User: The target is an N-acetyltransferase domain-containing protein.

Target sequence: MKTYEFKHNIPTLEEYKYLCDSVGWSNYMNFEVAETSLKNSIHCITVKDNEQIIGMGRIVGDGSIYFYIQDIVVHPEYQKHGIGKEIMHRLVAYLHENAPDKAFVGLFASQDKESFYEKFDFKDYSPNMTGMFTVISK

Starting antibody Fv, with VH and VL each numbered sequentially: VH: EVQLQESGPSLVKPSQTLSLTCSVTGDLSYYGLWNWIRKFPGNKLEYMGYITRGGITGYNPSLESRISITRDTSKNQYYLQLNSVTTEDTATYFCARWDFEDNNLYWGQGTTLTVSS VL: QAVVTQESALTTSPGETVTLTCRSSTGDVADEYDVNWVQEKPDHLFTGLIGGTSKRVPGVPARFSGSLIGDKAALTITGAQTEDEAIYFCALEDDDPWVFGGGTKLTVL

Folding the sequences together gives this model.
């Protein structure tokens, strides 16, 4: 039986790139600023199999009113072992212990993953409220 | 220690609505996933659905048109409603709490409900 | 919808290692599901054994382990004991509600 190590820390830039590559995110990420982004995390969980990073998840935001769950990623070879659920549980537990009353916590769910996040009390407010985003291009 | 106890009628007539209550006692985490599961004669298990502490529900598609799961957090009770029952709904009904820390369902004792004229 | 298949019955002896399996009709269990294992003893006594495919529930004896073997989930009892005689269900979880297998009756003689 394998036991994976969950830690309260940020990945190295190399580890972050490795995870992003494993799930096809690399073309969408600006790795030139990733080290600064990771250091600005409110909370971050990394998961390792021995010395190899296999997953992560984090919370970004102002630490008071607005929180955003981001970078929930598990390496494809380790998916469906409950790791994503455990990462999410630890992030939500952190928020319940440390976020102020009425803190807003948001996320974007991949297609067909809405029910996964709903089990953690994240609600789709469409059509009364619609999530919108843009990507800055320079 | 968390304890779950199902309660409700043991007999319901066809076409009526069955209604069951899950009463929960003990030390509870600040969130959880509260489930209803039934066991048919012949030992087949069917997952029926869940409700979160915040009231978000998810239902087995086979039951979606007939099922309603609700809760009253002030009483620490969770409710199952199943409309338009038939004799095929005769089963032992369990509430169960999913614990995210333990990755486990903690089952109640079950309550047997017969649908008969 | 997935059909979850388990052995209907298995027989073992005290001290032996026995493996129960769980397969999905819709695909490879490793790729599709979190797997939970539950033991049922008489009078509707359900006890969780394994969650998240391989995590042993607190208080469950170490002889129980969960794993993936090929395209199936497996529950292995290493050194079976007479009190392990029970019905064992697997439950497969994805983004939709759980699907239970038909259960395996384990006899320990």

Model: Every structure and effect on binding here is a prediction, presumably a reasonable guess, and none is a measurement.

User: What does VH T52V with VL K55F do in the first round?

Model: This variant is expected to be a weaker binder, so the starting design remains the current lead. VH T52, in CDR-H2, rests against target K119 and hydrogen-bonds to target D121, while VL K55, in CDR-L2, only grazes target E86. Valine has threonine's shape without its hydroxyl, so it may forfeit that hydrogen bond. However, the variant cannot be placed reliably on the target, and either substitution could be responsible.

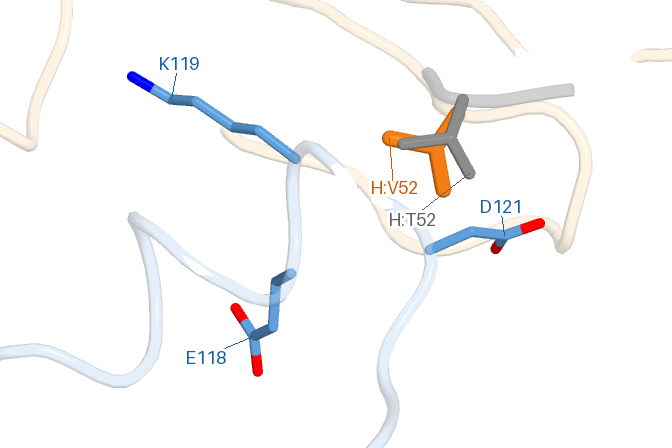
VH T52V with target E118, K119 and D121, showing the old side chain in gray, the new one in orange and target residues in blue. These views use one predicted model apiece and draw its polar contacts as dashes; the description keeps to bonds found in a majority of the models.

User: What about VH Y31R with VL D31E?

Model: A weaker binder is expected here too. VH Y31, in CDR-H1, hydrogen-bonds to H89 and lies against V92 and H96 on a target helix, whereas VL D31, in CDR-L1, just brushes target K80. Flexible, charged arginine is plausibly a poor replacement for a flat ring on that surface, though there is no dependable pose to confirm it.

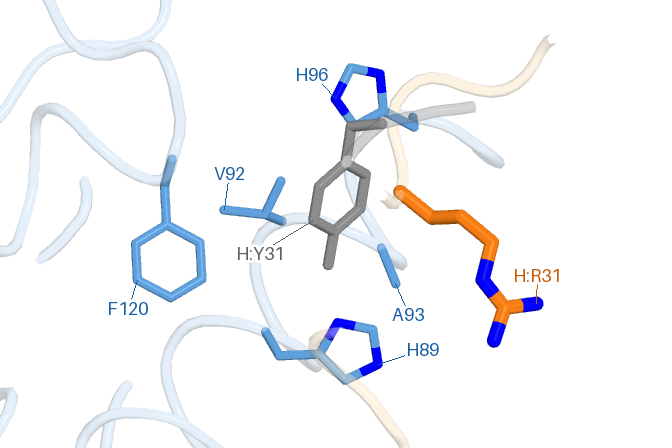
VH Y31R, overlaid on the earlier design's pose, with target H89, V92, A93, H96 and F120.

User: And VH T52V paired with VL D31S?

Model: That pair is expected to be a far weaker binder than the current lead, and its position on the target is uncertain. Both variants carrying VH T52V fare poorly, which suggests that the hydroxyl facing target D121 matters. The marginal contact of VL D31 with target K80 does not explain why this drop is larger.

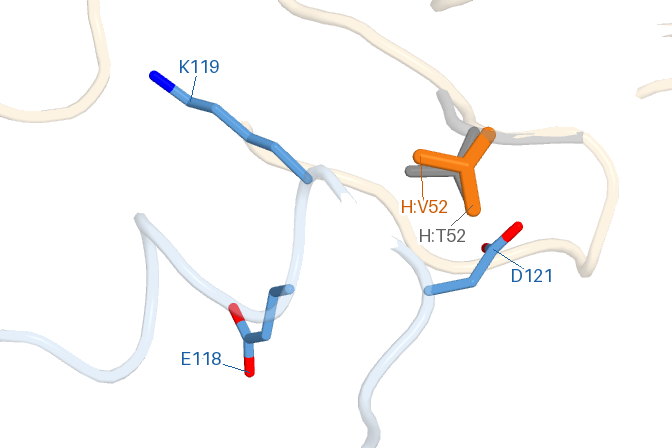
VH T52V, overlaid on the earlier design's pose, with target E118, K119 and D121.

User: How does VH Y30I with VL D31T compare?

Model: It is expected to bind about as well as the current lead, which stays in place. VH Y30, in CDR-H1, leans on target H96, while isoleucine finds no consistent partner. VL T31 skims target K80 just as aspartate does. Neither original side chain seems essential.

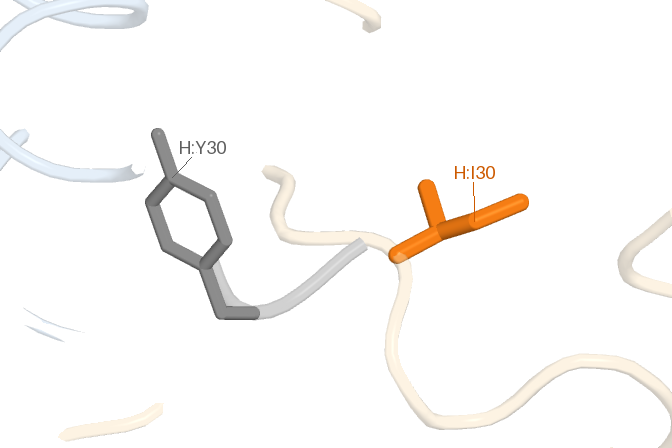
VH Y30I, with the old binder overlaid on the new pose and no target residue near enough to draw.

User: What happens with VH Y31H alone?

Model: It is expected to be a weaker binder and is set aside. Histidine is aromatic, but it is shorter than tyrosine and lacks the hydroxyl, so it may be unable to hydrogen-bond to target H89 while covering target V92 and H96. No reliable pose emerges, but this single substitution points to the tyrosine itself as important.

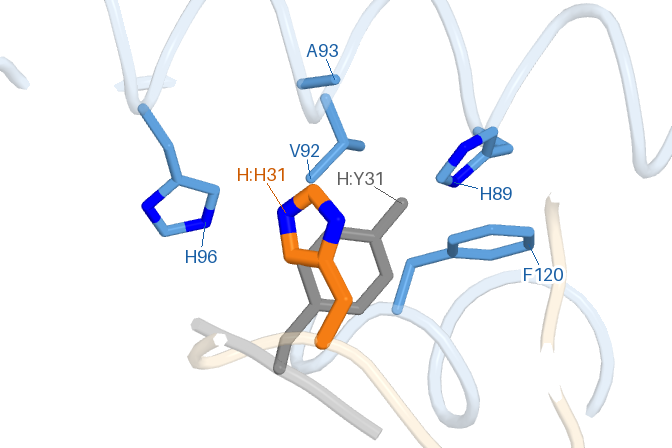
VH Y31H with target H89, V92, A93, H96 and F120.

User: What does the round with VH G54K show?

Model: This design is expected to be a stronger binder and becomes the current lead. VH G54, in CDR-H2, hydrogen-bonds to target D121 through its backbone. Lysine keeps that bond and adds a side chain that settles against the same aspartate. The extra packing, and perhaps the positive charge near an acid, probably accounts for the gain.

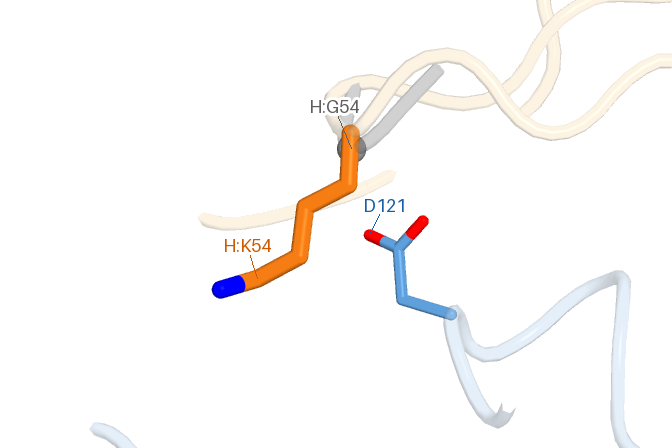
VH G54K with target D121.

User: On that background, what does VL D34E do?

Model: The result is expected to be a stronger binder again, so VL D34E joins VH G54K in the current lead. VL D34, in CDR-L1, sits against target K80 and forms a salt bridge with target K85. Glutamate preserves both contacts and adds a hydrogen bond to the backbone of target G82. Its extra methylene apparently lets the same charge reach further toward this target loop.

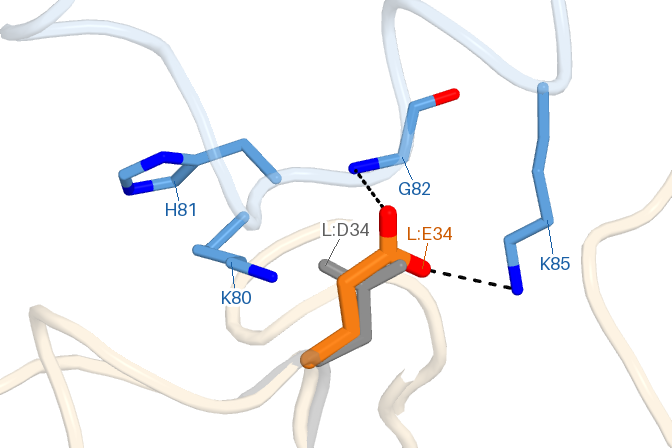
VL D34E with target K80, H81, G82 and K85.

User: How about VH L33W with VL D94S?

Model: Together they are expected to give a weaker binder, and neither is kept. In CDR-H1, tryptophan contacts target K119 as leucine does, but in CDR-L3, serine gives up the salt bridge from VL D94 to target K80. VH Y31 also loses its hydrogen bond to target H89 and its contact with target F120.

A new hydrogen bond from VH Y50 to target E118 and a contact between VL D95 and target D112 evidently do not compensate. The cost could come from the bulky ring, the missing charge or both.

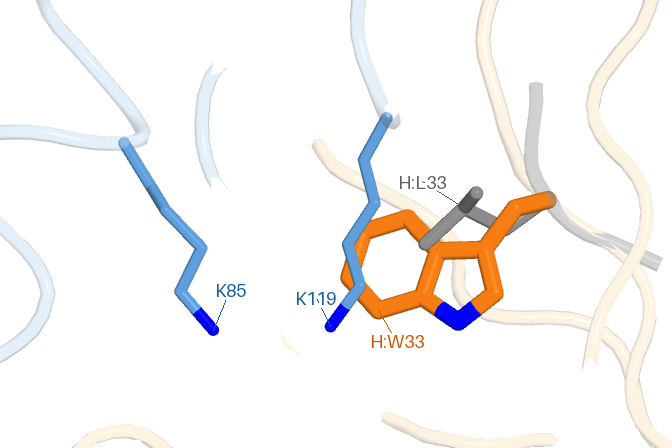
VH L33W with target K85 and K119.

User: And VH L33R by itself?

Model: A far weaker binder is expected, so leucine stays. VH L33 lies against target K119, whose long hydrocarbon stem suits a nonpolar neighbor. Arginine would bring a larger, positively charged group next to that lysine. Repulsion or crowding is a reasonable inference, although the variant has no trustworthy pose.

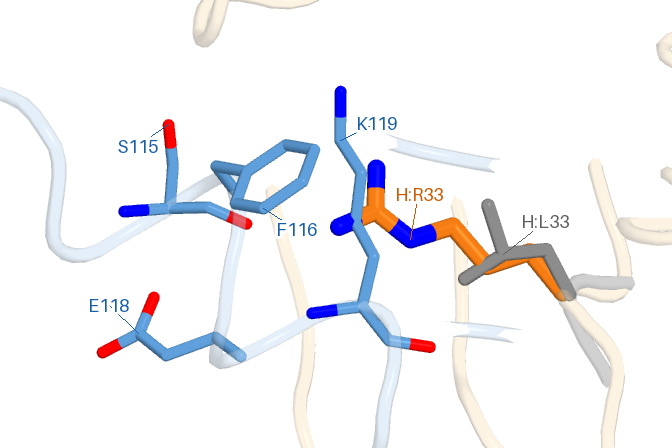
VH L33R, overlaid on the earlier design's pose, with target S115, F116, E118 and K119.

User: What comes of VL Y33N?

Model: It is expected to be a weaker binder, leaving the current lead unchanged. At this CDR-L1 position, tyrosine and asparagine both only graze target K80. The losses appear in CDR-L3, where VL D95 drops its salt bridge with target K113 and its backbone hydrogen bond to target S115. The ring may therefore help by bracing the neighboring binder loop.

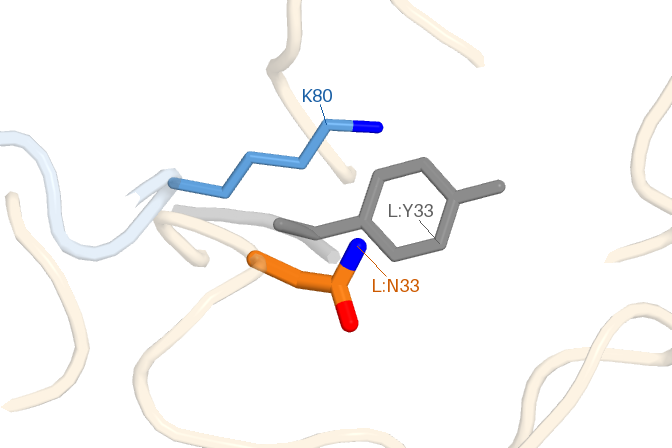
VL Y33N with target K80, the old binder overlaid on the new pose.

User: What does VH Y30I do on its own?

Model: Binding is expected to be essentially unchanged, and the substitution is not carried forward. This time isoleucine keeps the contact with target H96. VH Y31 trades a contact with target F120 for one with target A93, and VL K55 gains a salt bridge to target E86. VH position 30 again seems to need no aromatic ring.

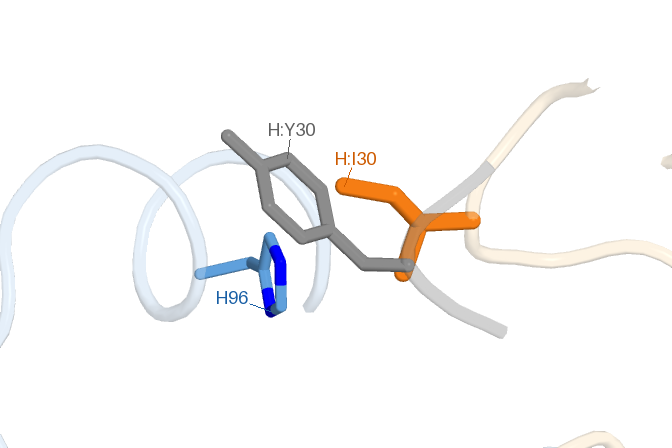
VH Y30I with target H96.

User: How does VL S54R/D94N fare?

Model: This variant is expected to be a weaker binder and is dropped. In CDR-L2, VL S54 hardly reaches target M1 and H81, while arginine makes fuller contact with that histidine. Meanwhile, neutral VL N94 only brushes target K80, so the salt bridge is gone. Both rounds that remove this acid fare worse, suggesting that its charge matters, though neither tests it alone.

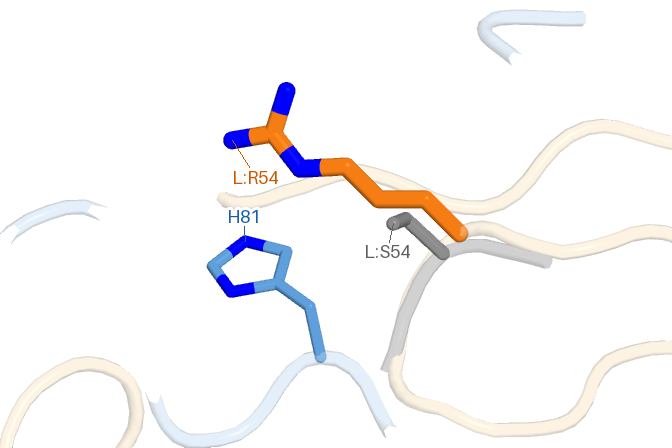
VL S54R with target H81.

User: What about VH W98F with VL E32K?

Model: The pair is expected to make a stronger binder, and both substitutions enter the current lead. VH W98, in CDR-H3, scarcely meets target K85, whereas the smaller phenylalanine nestles against it. VL position 32, in CDR-L1, hydrogen-bonds to target K80 through its backbone, and that bond survives the charge reversal.

Elsewhere, VH N103 gains a hydrogen bond to target K85, and VL K55 forms a salt bridge with target E86. A closer fit around target K85 is a plausible reason, but the two substitutions cannot be credited separately.

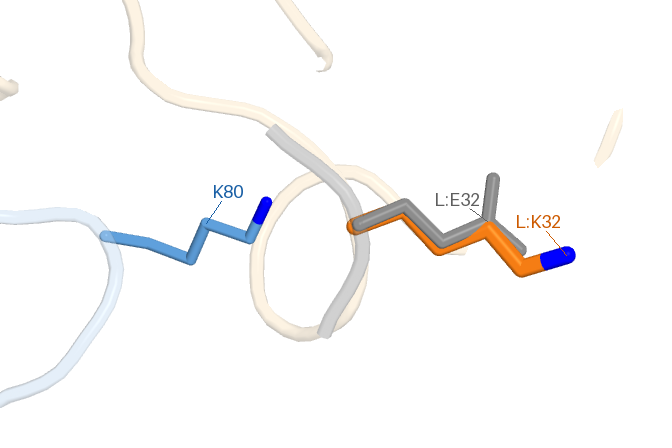
VL E32K with target K80.

User: And VH Y30P/G58N?

Model: This is expected to be a stronger binder and takes over as the current lead. Proline maintains the contact with target H96. In CDR-H2, asparagine lightly touches target S115, where glycine has no regular partner. Yet VH Y31 loses its contact with target F120, and VL E93 loses a salt bridge with target K119, so the contacts do not explain the gain. Both substitutions restrict backbone freedom and might steady their loops.

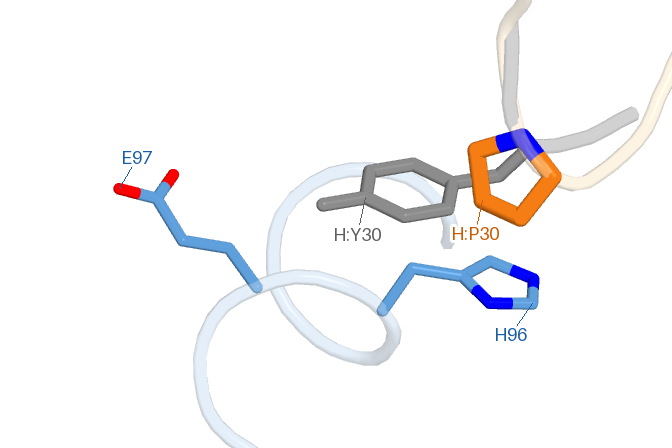
VH Y30P with target H96 and E97.

User: What does VH R53E with VL K55Y do?

Model: It is expected to be a weaker binder, so the current lead stands. VH position 53, in CDR-H2, stays at the fringe of target D121, though it now puts one acid near another. Tyrosine at VL position 55 loses the salt bridge to target E86.

VH P30 also parts from target H96, and VH Y31 loses its hydrogen bonding to target H89. These changes seem to outweigh a new contact from VH Y31 to target A93 and the restored bridge from VL E93 to target K119.

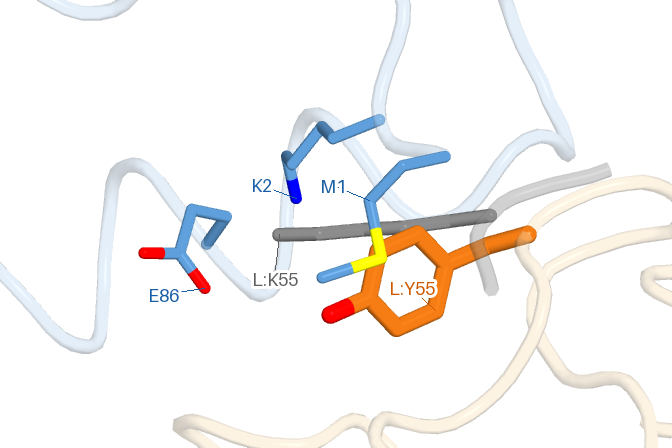
VL K55Y with target M1, K2 and E86.

User: Which design comes out best overall?

Model: The one carrying VH Y30P/G54K/G58N/W98F and VL E32K/D34E. It is expected to be a far stronger binder than the starting design, and its interface is predicted with confidence.

Its sequence: VH: EVQLQESGPSLVKPSQTLSLTCSVTGDLSPYGLWNWIRKFPGNKLEYMGYITRKGITNYNPSLESRISITRDTSKNQYYLQLNSVTTEDTATYFCARFDFEDNNLYWGQGTTLTVSS VL: QAVVTQESALTTSPGETVTLTCRSSTGDVADKYEVNWVQEKPDHLFTGLIGGTSKRVPGVPARFSGSLIGDKAALTITGAQTEDEAIYFCALEDDDPWVFGGGTKLTVL

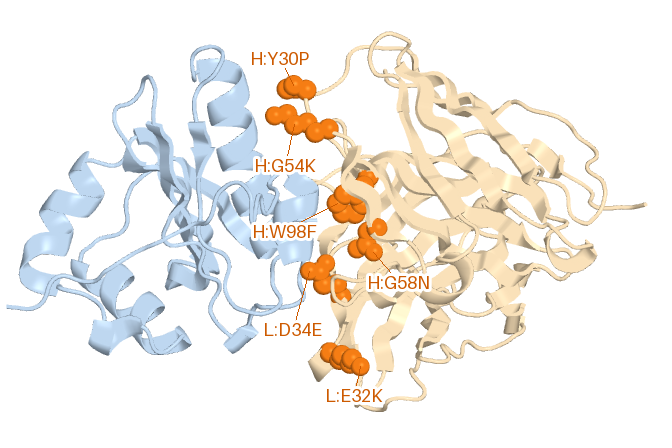
The whole final complex, with the target in pale blue, the binder in pale orange and side chains that differ from the start as orange spheres.

User: So what does this target want from a binder?

Model: The predictions favor acids facing the target's lysines: VL E34 and E93 at target K85, VL D94 at target K80, and VL D95 at target K113. At VL position 34, the longer glutamate is preferred. Binder lysines suit the target's acids in turn, with VH K54 against target D121 and VL K55 bridging to target E86.

Aromatic rings are favored along the helices, with VH Y31 across target H89, V92 and H96, VH F100 against target H89, K119 and F120, and VH F98 beside target K85. Around target K119 and D121, the predictions support a moderately sized nonpolar residue at VH position 33 and, more tentatively, threonine's hydroxyl at VH position 52. VH position 30 is more forgiving.

They argue against replacing VH Y31, placing arginine at VH position 33, or shrinking VL Y33 to asparagine, despite its slight direct contact. With less certainty, because the substitutions come in pairs, they also discourage tryptophan at VH position 33 and removing the charge from VL D94 or VL K55.